Interviewer: What is the target, and where does the binder sit?

Designer: It is the Pcc1-like subunit of the KEOPS complex from Halobacteria. The site spans a helical face and a neighbouring strand, which a 67-residue minibinder meets with two helices and a short strand. All structures and binding effects here are computed predictions, with nothing measured.

Interviewer: The target sequence is: MFPSTVHLAFEYADAERAALIERSVSQEVGEINGDRSRTTIERDDTTVEVSIEADDLVALRAGLNTWCTLLDVAERCSAR

The starting binder is: PKLTIPDESEKTLRDLARSEERYKEKFAPAFDELVEKFGKKFAGASSDEDKIKTLRKAFRAIRAAMQ

The two are predicted to dock like this:
């Protein structure tokens, strides 16, 4: 059985915002991950990278929808 | 933000693309009111700790709406 993986890259306006967002979403990893998925969050300057590894496509899709939503909300809230 | 999906099986890519389309249709426009509320609180926060708390509250509200 081969795990399915998705890499998400979210670009923000500056490094301070990206760092704040990285810290915020990193605190949610334990609450969001189930037994069938594992998420890693990293940052390089203005880019927050989210890697999702899941045991099946259902779990991968659920993770993708969740993290895309959270990162979009973080961007929109912090851009005010 | 940009979403980058690595090269995988054709079926996996189609499933993920469909998931992305459903995300755009279902959640982004429906959350404008929540974004306005928490965006104002974020802008008014004076410390990084308060900004993080505000984002986490927004995350909880969004996740509850998704369930």

In the binder's first helix, Tyr23 rests against target Thr69. What does Y23W do?

Designer: The mutant ranks about level with the start, which remains the working design. Tryptophan meets the same threonine, so the larger ring seems to add little.

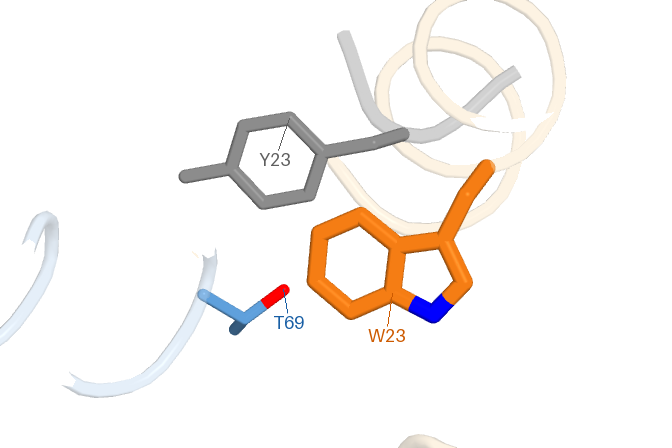
Y23W beside target Thr69, with the old side chain gray, the new one orange and target residues blue. Dashes in these pictures mark polar contacts in a single prediction; some don't hold up in repeat predictions, and the text doesn't count them.

Interviewer: Binder Ile5, in a loop, only grazes target His7. What about I5G?

Designer: It ranks higher and becomes the working design. Glycine brushes target Thr5 and Val6. Binder Glu8 gains a hydrogen bond to target Ser4 and binder Glu20 reaches target Leu64 and Cys68, while binder Leu16 leaves target Leu60. Glycine's flexibility may let the loop and helix settle differently.

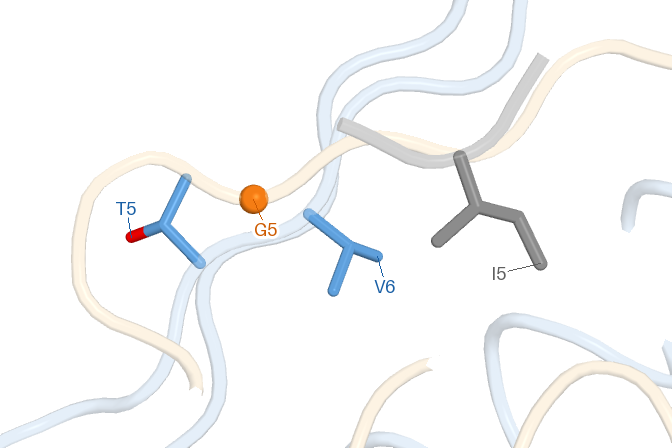
I5G with target Thr5 and Val6.

Interviewer: Binder Ala43 skims target Arg80, while Asp48, in the binder's second helix, contacts target Leu20 and forms a salt bridge with target Arg23. How does A43I+D48S fare?

Designer: Predicted binding is essentially unchanged, so neither is kept. Isoleucine leans on Arg80, but serine gives up the salt bridge and most of the packing. Gain and loss may cancel.

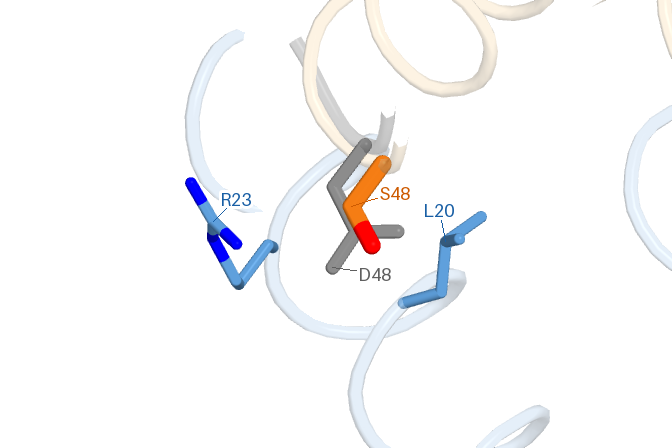
D48S with target Leu20 and Arg23.

Interviewer: And V35Q+G39F? In the first helix, binder Val35 lies against target Arg76, and binder Gly39 hardly reaches target Cys77 and Arg80.

Designer: It scores alongside the working design. Glutamine adds a hydrogen bond to the Arg76 backbone, phenylalanine meets target Ala79, and binder Glu49 pairs with target Arg23. Binder Ile52 loses target Ser24, however, and the additions bring no net benefit.

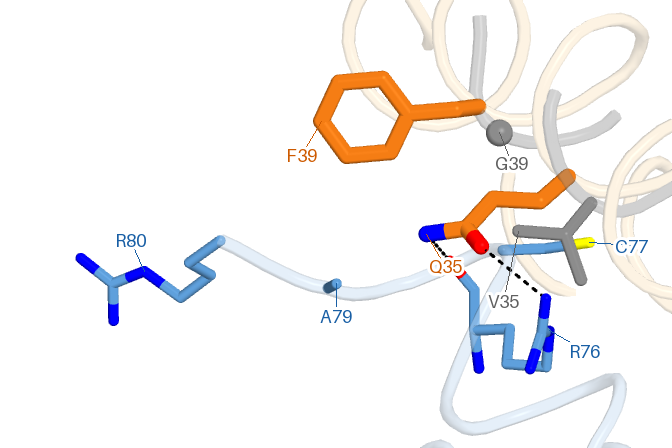
V35Q+G39F with target Arg76, Cys77, Ala79 and Arg80.

Interviewer: On the binder's strand, Leu3 nestles against target Val6 and Leu8. What happens with L3A?

Designer: This is a poorer predicted binder, and it is dropped. Alanine only skims target His7 and Leu8, and binder Leu16 and Ser19 lose target Arg61. The strand probably needs a larger hydrophobic anchor.

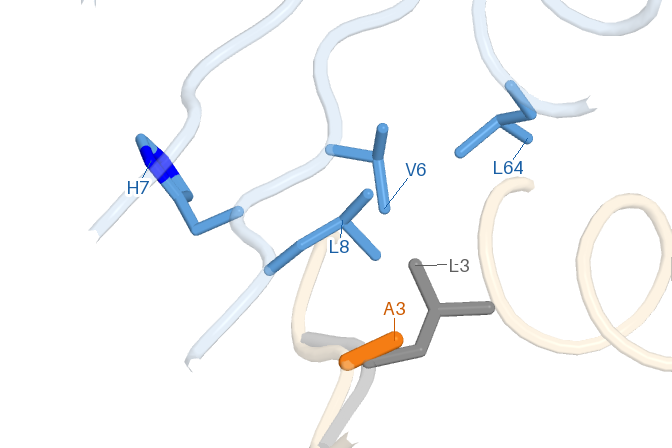
L3A with target Val6, His7, Leu8 and Leu64.

Interviewer: Binder Thr4 shares a backbone hydrogen bond with target His7. How does T4R compare?

Designer: Its rank hardly moves. Arginine keeps that bond and lies along His7. Strand pairing uses the backbone, which may explain the indifference to this side chain.

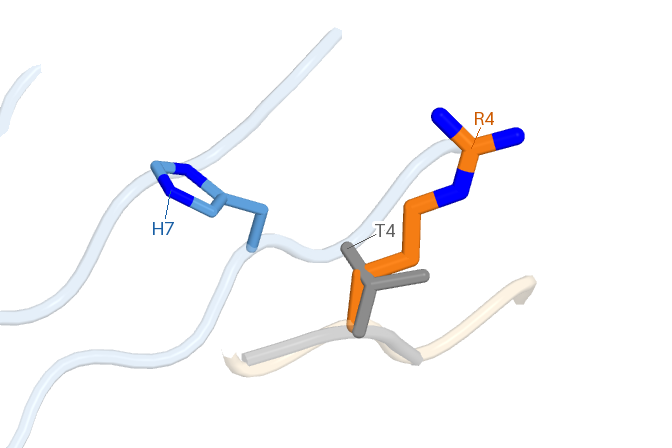
T4R with target His7.

Interviewer: Binder Glu8, in the loop, hydrogen-bonds to target Ser4, and binder Phe38 brushes target Cys77. What comes of E8L+F38Y?

Designer: The mutant is predicted to bind more tightly, and both substitutions carry forward. The leucine and binder Asp7 now sit against Ser4, while the tyrosine stays peripheral. A hydrophobic side chain may seat the loop better, but neither substitution is tested alone.

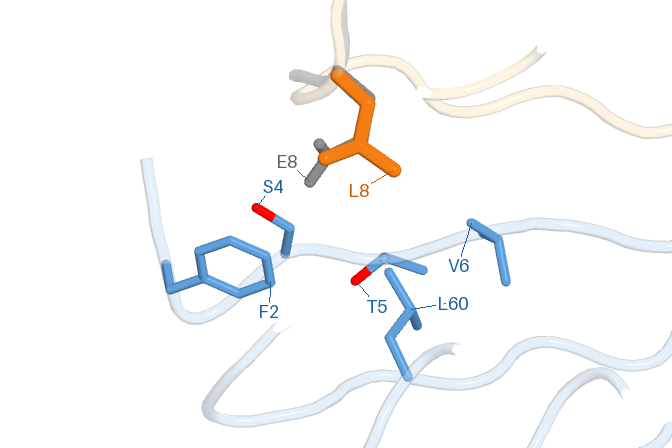
E8L with target Phe2, Ser4, Thr5, Val6 and Leu60.

Interviewer: Binder Phe42 touches target Leu20, Cys77 and Ser78, and binder Asp48 still meets target Leu20 and Arg23. What about F42N+D48E?

Designer: It scores below the working design and is set aside. Asparagine retains only Cys77, and glutamate keeps the salt bridge but loses Leu20. Less hydrophobic cover for that leucine is a plausible cause, to which either change could contribute.

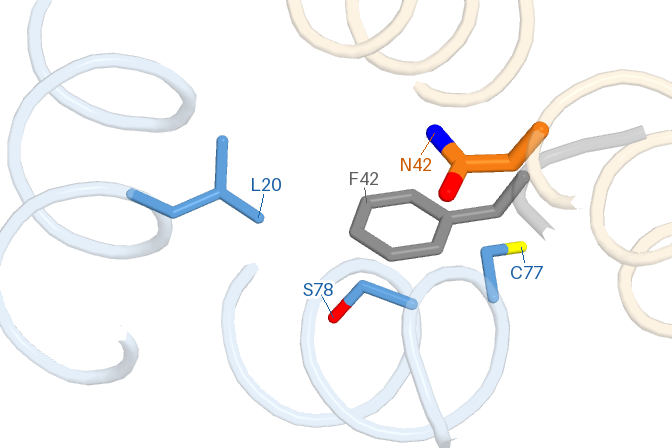
F42N with target Leu20, Cys77 and Ser78.

Interviewer: Binder Asp7 rests on target Ser4, whereas binder Ala65, in the second helix, has no consistent target partner. Does D7N+A65T matter?

Designer: Not appreciably for predicted binding. Asparagine makes only glancing contact with target Met1 and Ser4, and threonine finds no partner either. Elsewhere, packing gains and losses may balance.

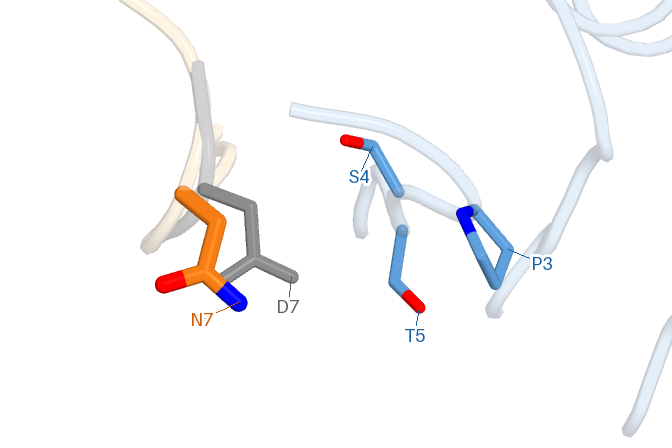
D7N with target Pro3, Ser4 and Thr5.

Interviewer: Binder Tyr23 now lies against target Asn65. Where does Y23D rank?

Designer: About level, so tyrosine stays. Aspartate hydrogen-bonds to Asn65 instead, suggesting that the ring is dispensable.

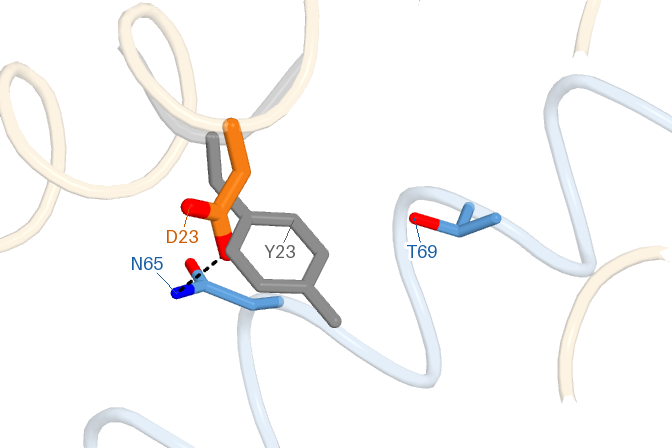
Y23D with target Asn65 and Thr69.

Interviewer: Leu16, in the binder's first helix, sits among target Leu57, Arg61 and Leu64. What does L16Q do?

Designer: It is predicted to bind far more weakly and is discarded. Glutamine hydrogen-bonds to target Arg61 and Asn65 and keeps Leu64, but loses Leu57, and the binder's loop loses its packing against target Ser4. The new bonds probably cannot repay the cost of placing a polar amide among leucines.

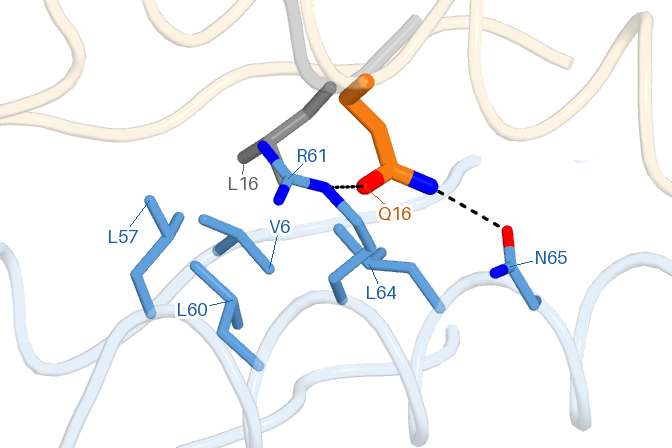
L16Q with target Leu57, Leu60, Arg61, Leu64 and Asn65.

Interviewer: Consider Y23V+I62A. Binder Tyr23 contacts target Asn65, and binder Ile62, in the second helix, contacts target Thr69 and Val73.

Designer: That mutant scores above the working design and replaces it. Valine keeps Asn65, while alanine scarcely reaches the isoleucine's partners. Binder Ser19 and Glu20 gain hydrogen bonds to Asn65, and binder Leu8 meets target Leu60. Target Asp72 loses a salt bridge with binder Lys24, but also the nearby like charge of Glu20. Smaller side chains may let the helices resettle, though the credit cannot be divided.

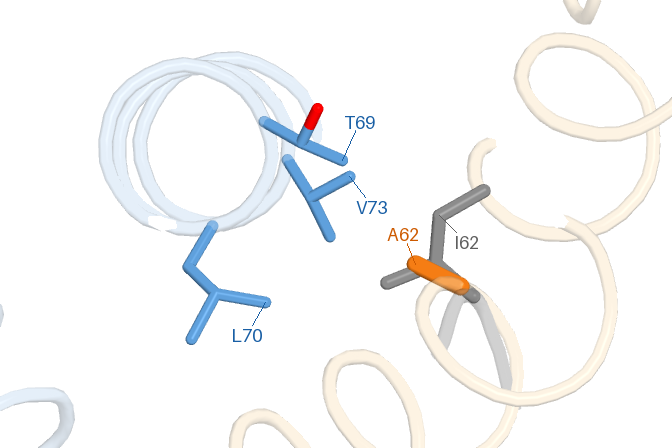
I62A with target Thr69, Leu70 and Val73.

Interviewer: Back at binder Thr4, paired through its backbone with target His7, what about T4I?

Designer: The ranking holds steady. The backbone bond persists with isoleucine, again suggesting a tolerant position.

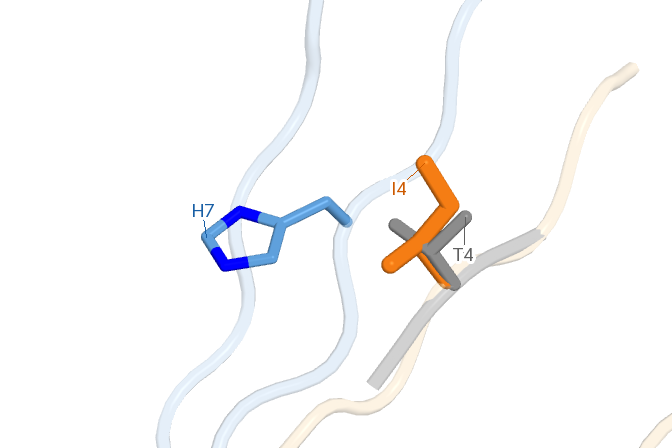
T4I with target His7.

Interviewer: T4Y+P6Y changes that same threonine and the binder's loop residue Pro6, which grazes target Thr5 and His7. How does it do?

Designer: It is a comparable predicted binder. Both tyrosines lie against His7, and binder Tyr4 keeps the backbone pairing while hydrogen-bonding to target Glu49. The contacts don't explain why no gain follows.

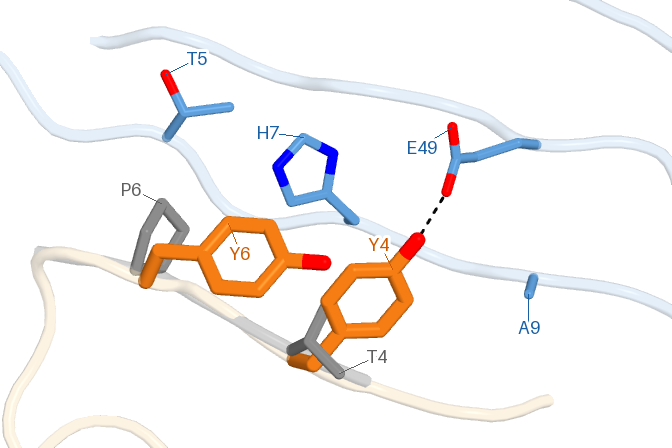
T4Y+P6Y with target Thr5, His7, Ala9 and Glu49.

Interviewer: And T4K+E20W? Besides the threonine paired with target His7, it replaces binder Glu20, which touches target Leu64 and Cys68 and has a backbone hydrogen bond to target Asn65.

Designer: It scores much the same. Both backbone bonds survive, and tryptophan spreads over target Cys68, Thr69 and Asp72 while leaving Leu64, perhaps an even trade.

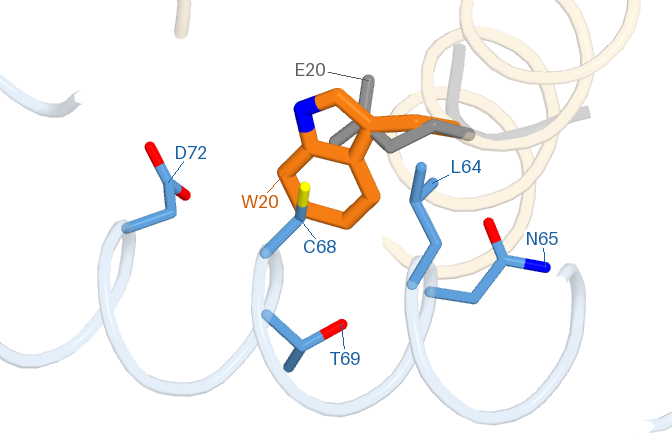
E20W with target Leu64, Asn65, Cys68, Thr69 and Asp72.

Interviewer: In the second helix, binder Phe59 covers target Ser24, Val25, Glu28, Leu70, Val73 and Ala74, and binder Arg63 lies along target Ile32 and Leu70. What follows from F59M+R63Q?

Designer: There is no clear shift in rank. Methionine loses Glu28 and Val73 but holds the rest, glutamine keeps the arginine's partners, and binder Arg60 gains a salt bridge with Glu28. A flexible hydrophobic chain seems able to stand in for the ring here.

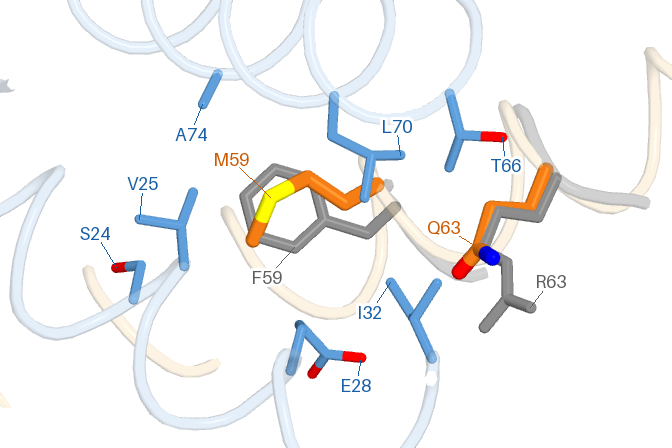
F59M+R63Q with target Ser24, Val25, Glu28, Ile32, Leu70 and Ala74.

Interviewer: In the first helix, binder Thr12 lightly touches target Leu57, and binder Val23 rests on target Asn65. What about T12I+V23L?

Designer: Predicted binding stays similar. Each new side chain makes the same contact as its predecessor, so the added bulk apparently finds nothing more to cover.

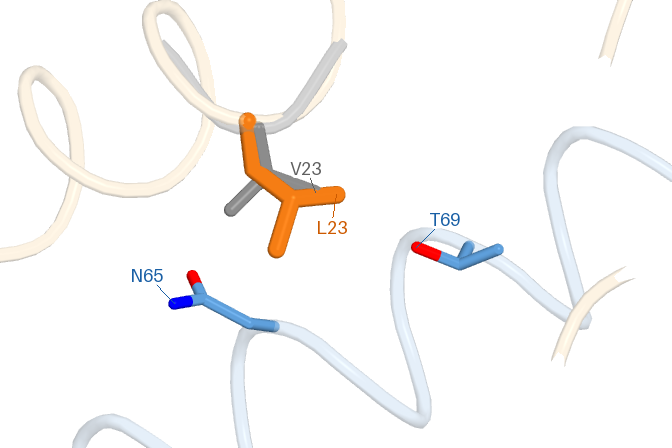
V23L with target Asn65 and Thr69.

Interviewer: Binder Leu3 now contacts target Val6, Leu8 and Leu64. How does L3W fare?

Designer: It ranks roughly even, so leucine stays. Tryptophan keeps those partners and adds target Cys68, while binder Leu8 loses target Leu60. Taken with L3A, this suggests that hydrophobic bulk matters and leucine supplies enough.

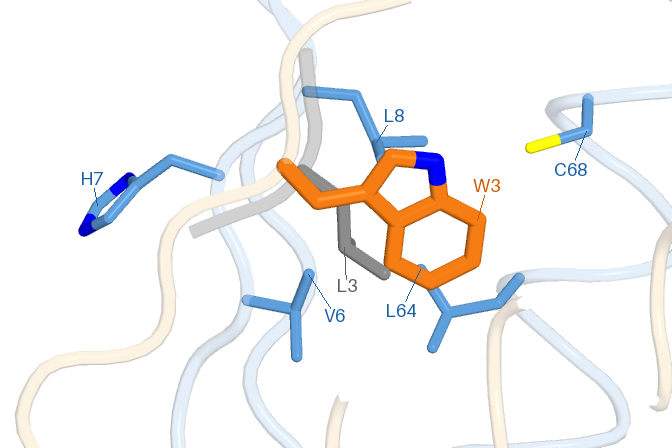
L3W with target Val6, His7, Leu8, Leu64 and Cys68.

Interviewer: Which design comes out best overall?

Designer: The one carrying I5G+E8L+Y23V+F38Y+I62A. It ranks far higher than the start, and its interface is modelled with confidence.

Its sequence is: PKLTGPDLSEKTLRDLARSEERVKEKFAPAFDELVEKYGKKFAGASSDEDKIKTLRKAFRAARAAMQ

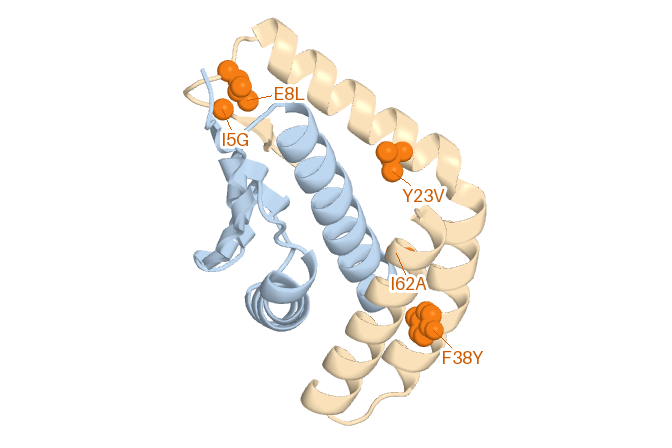
The final complex, with the target pale blue, the binder pale orange and side chains that differ from the start as orange spheres.

Interviewer: What does this target want from a binder?

Designer: The predictions favor a strand paired through the backbones of binder Lys2 and Thr4 with target Ala9 and His7, supported by substantial hydrophobic side chains at binder positions 3 and 16. On the target's helices, they favor nonpolar cover: binder Phe42 and Ile52 around target Leu20, and binder Leu55 and Phe59 around target Ser24 and Ala74, with methionine tolerated at 59 alongside R63Q. Salt bridges join binder Asp32, Glu36, Asp48 and Arg56 to target Arg76, Arg80, Arg23 and Glu28, respectively, though no mutant isolates their worth.

Within the binder, the predictions also favor glycine at 5, Leu8 together with Tyr38, and Val23 together with Ala62, while position 4 accepts varied side chains. They argue against shrinking Leu3 to alanine, against F42N+D48E and, most strongly, against polar glutamine in place of Leu16, even when it adds hydrogen bonds.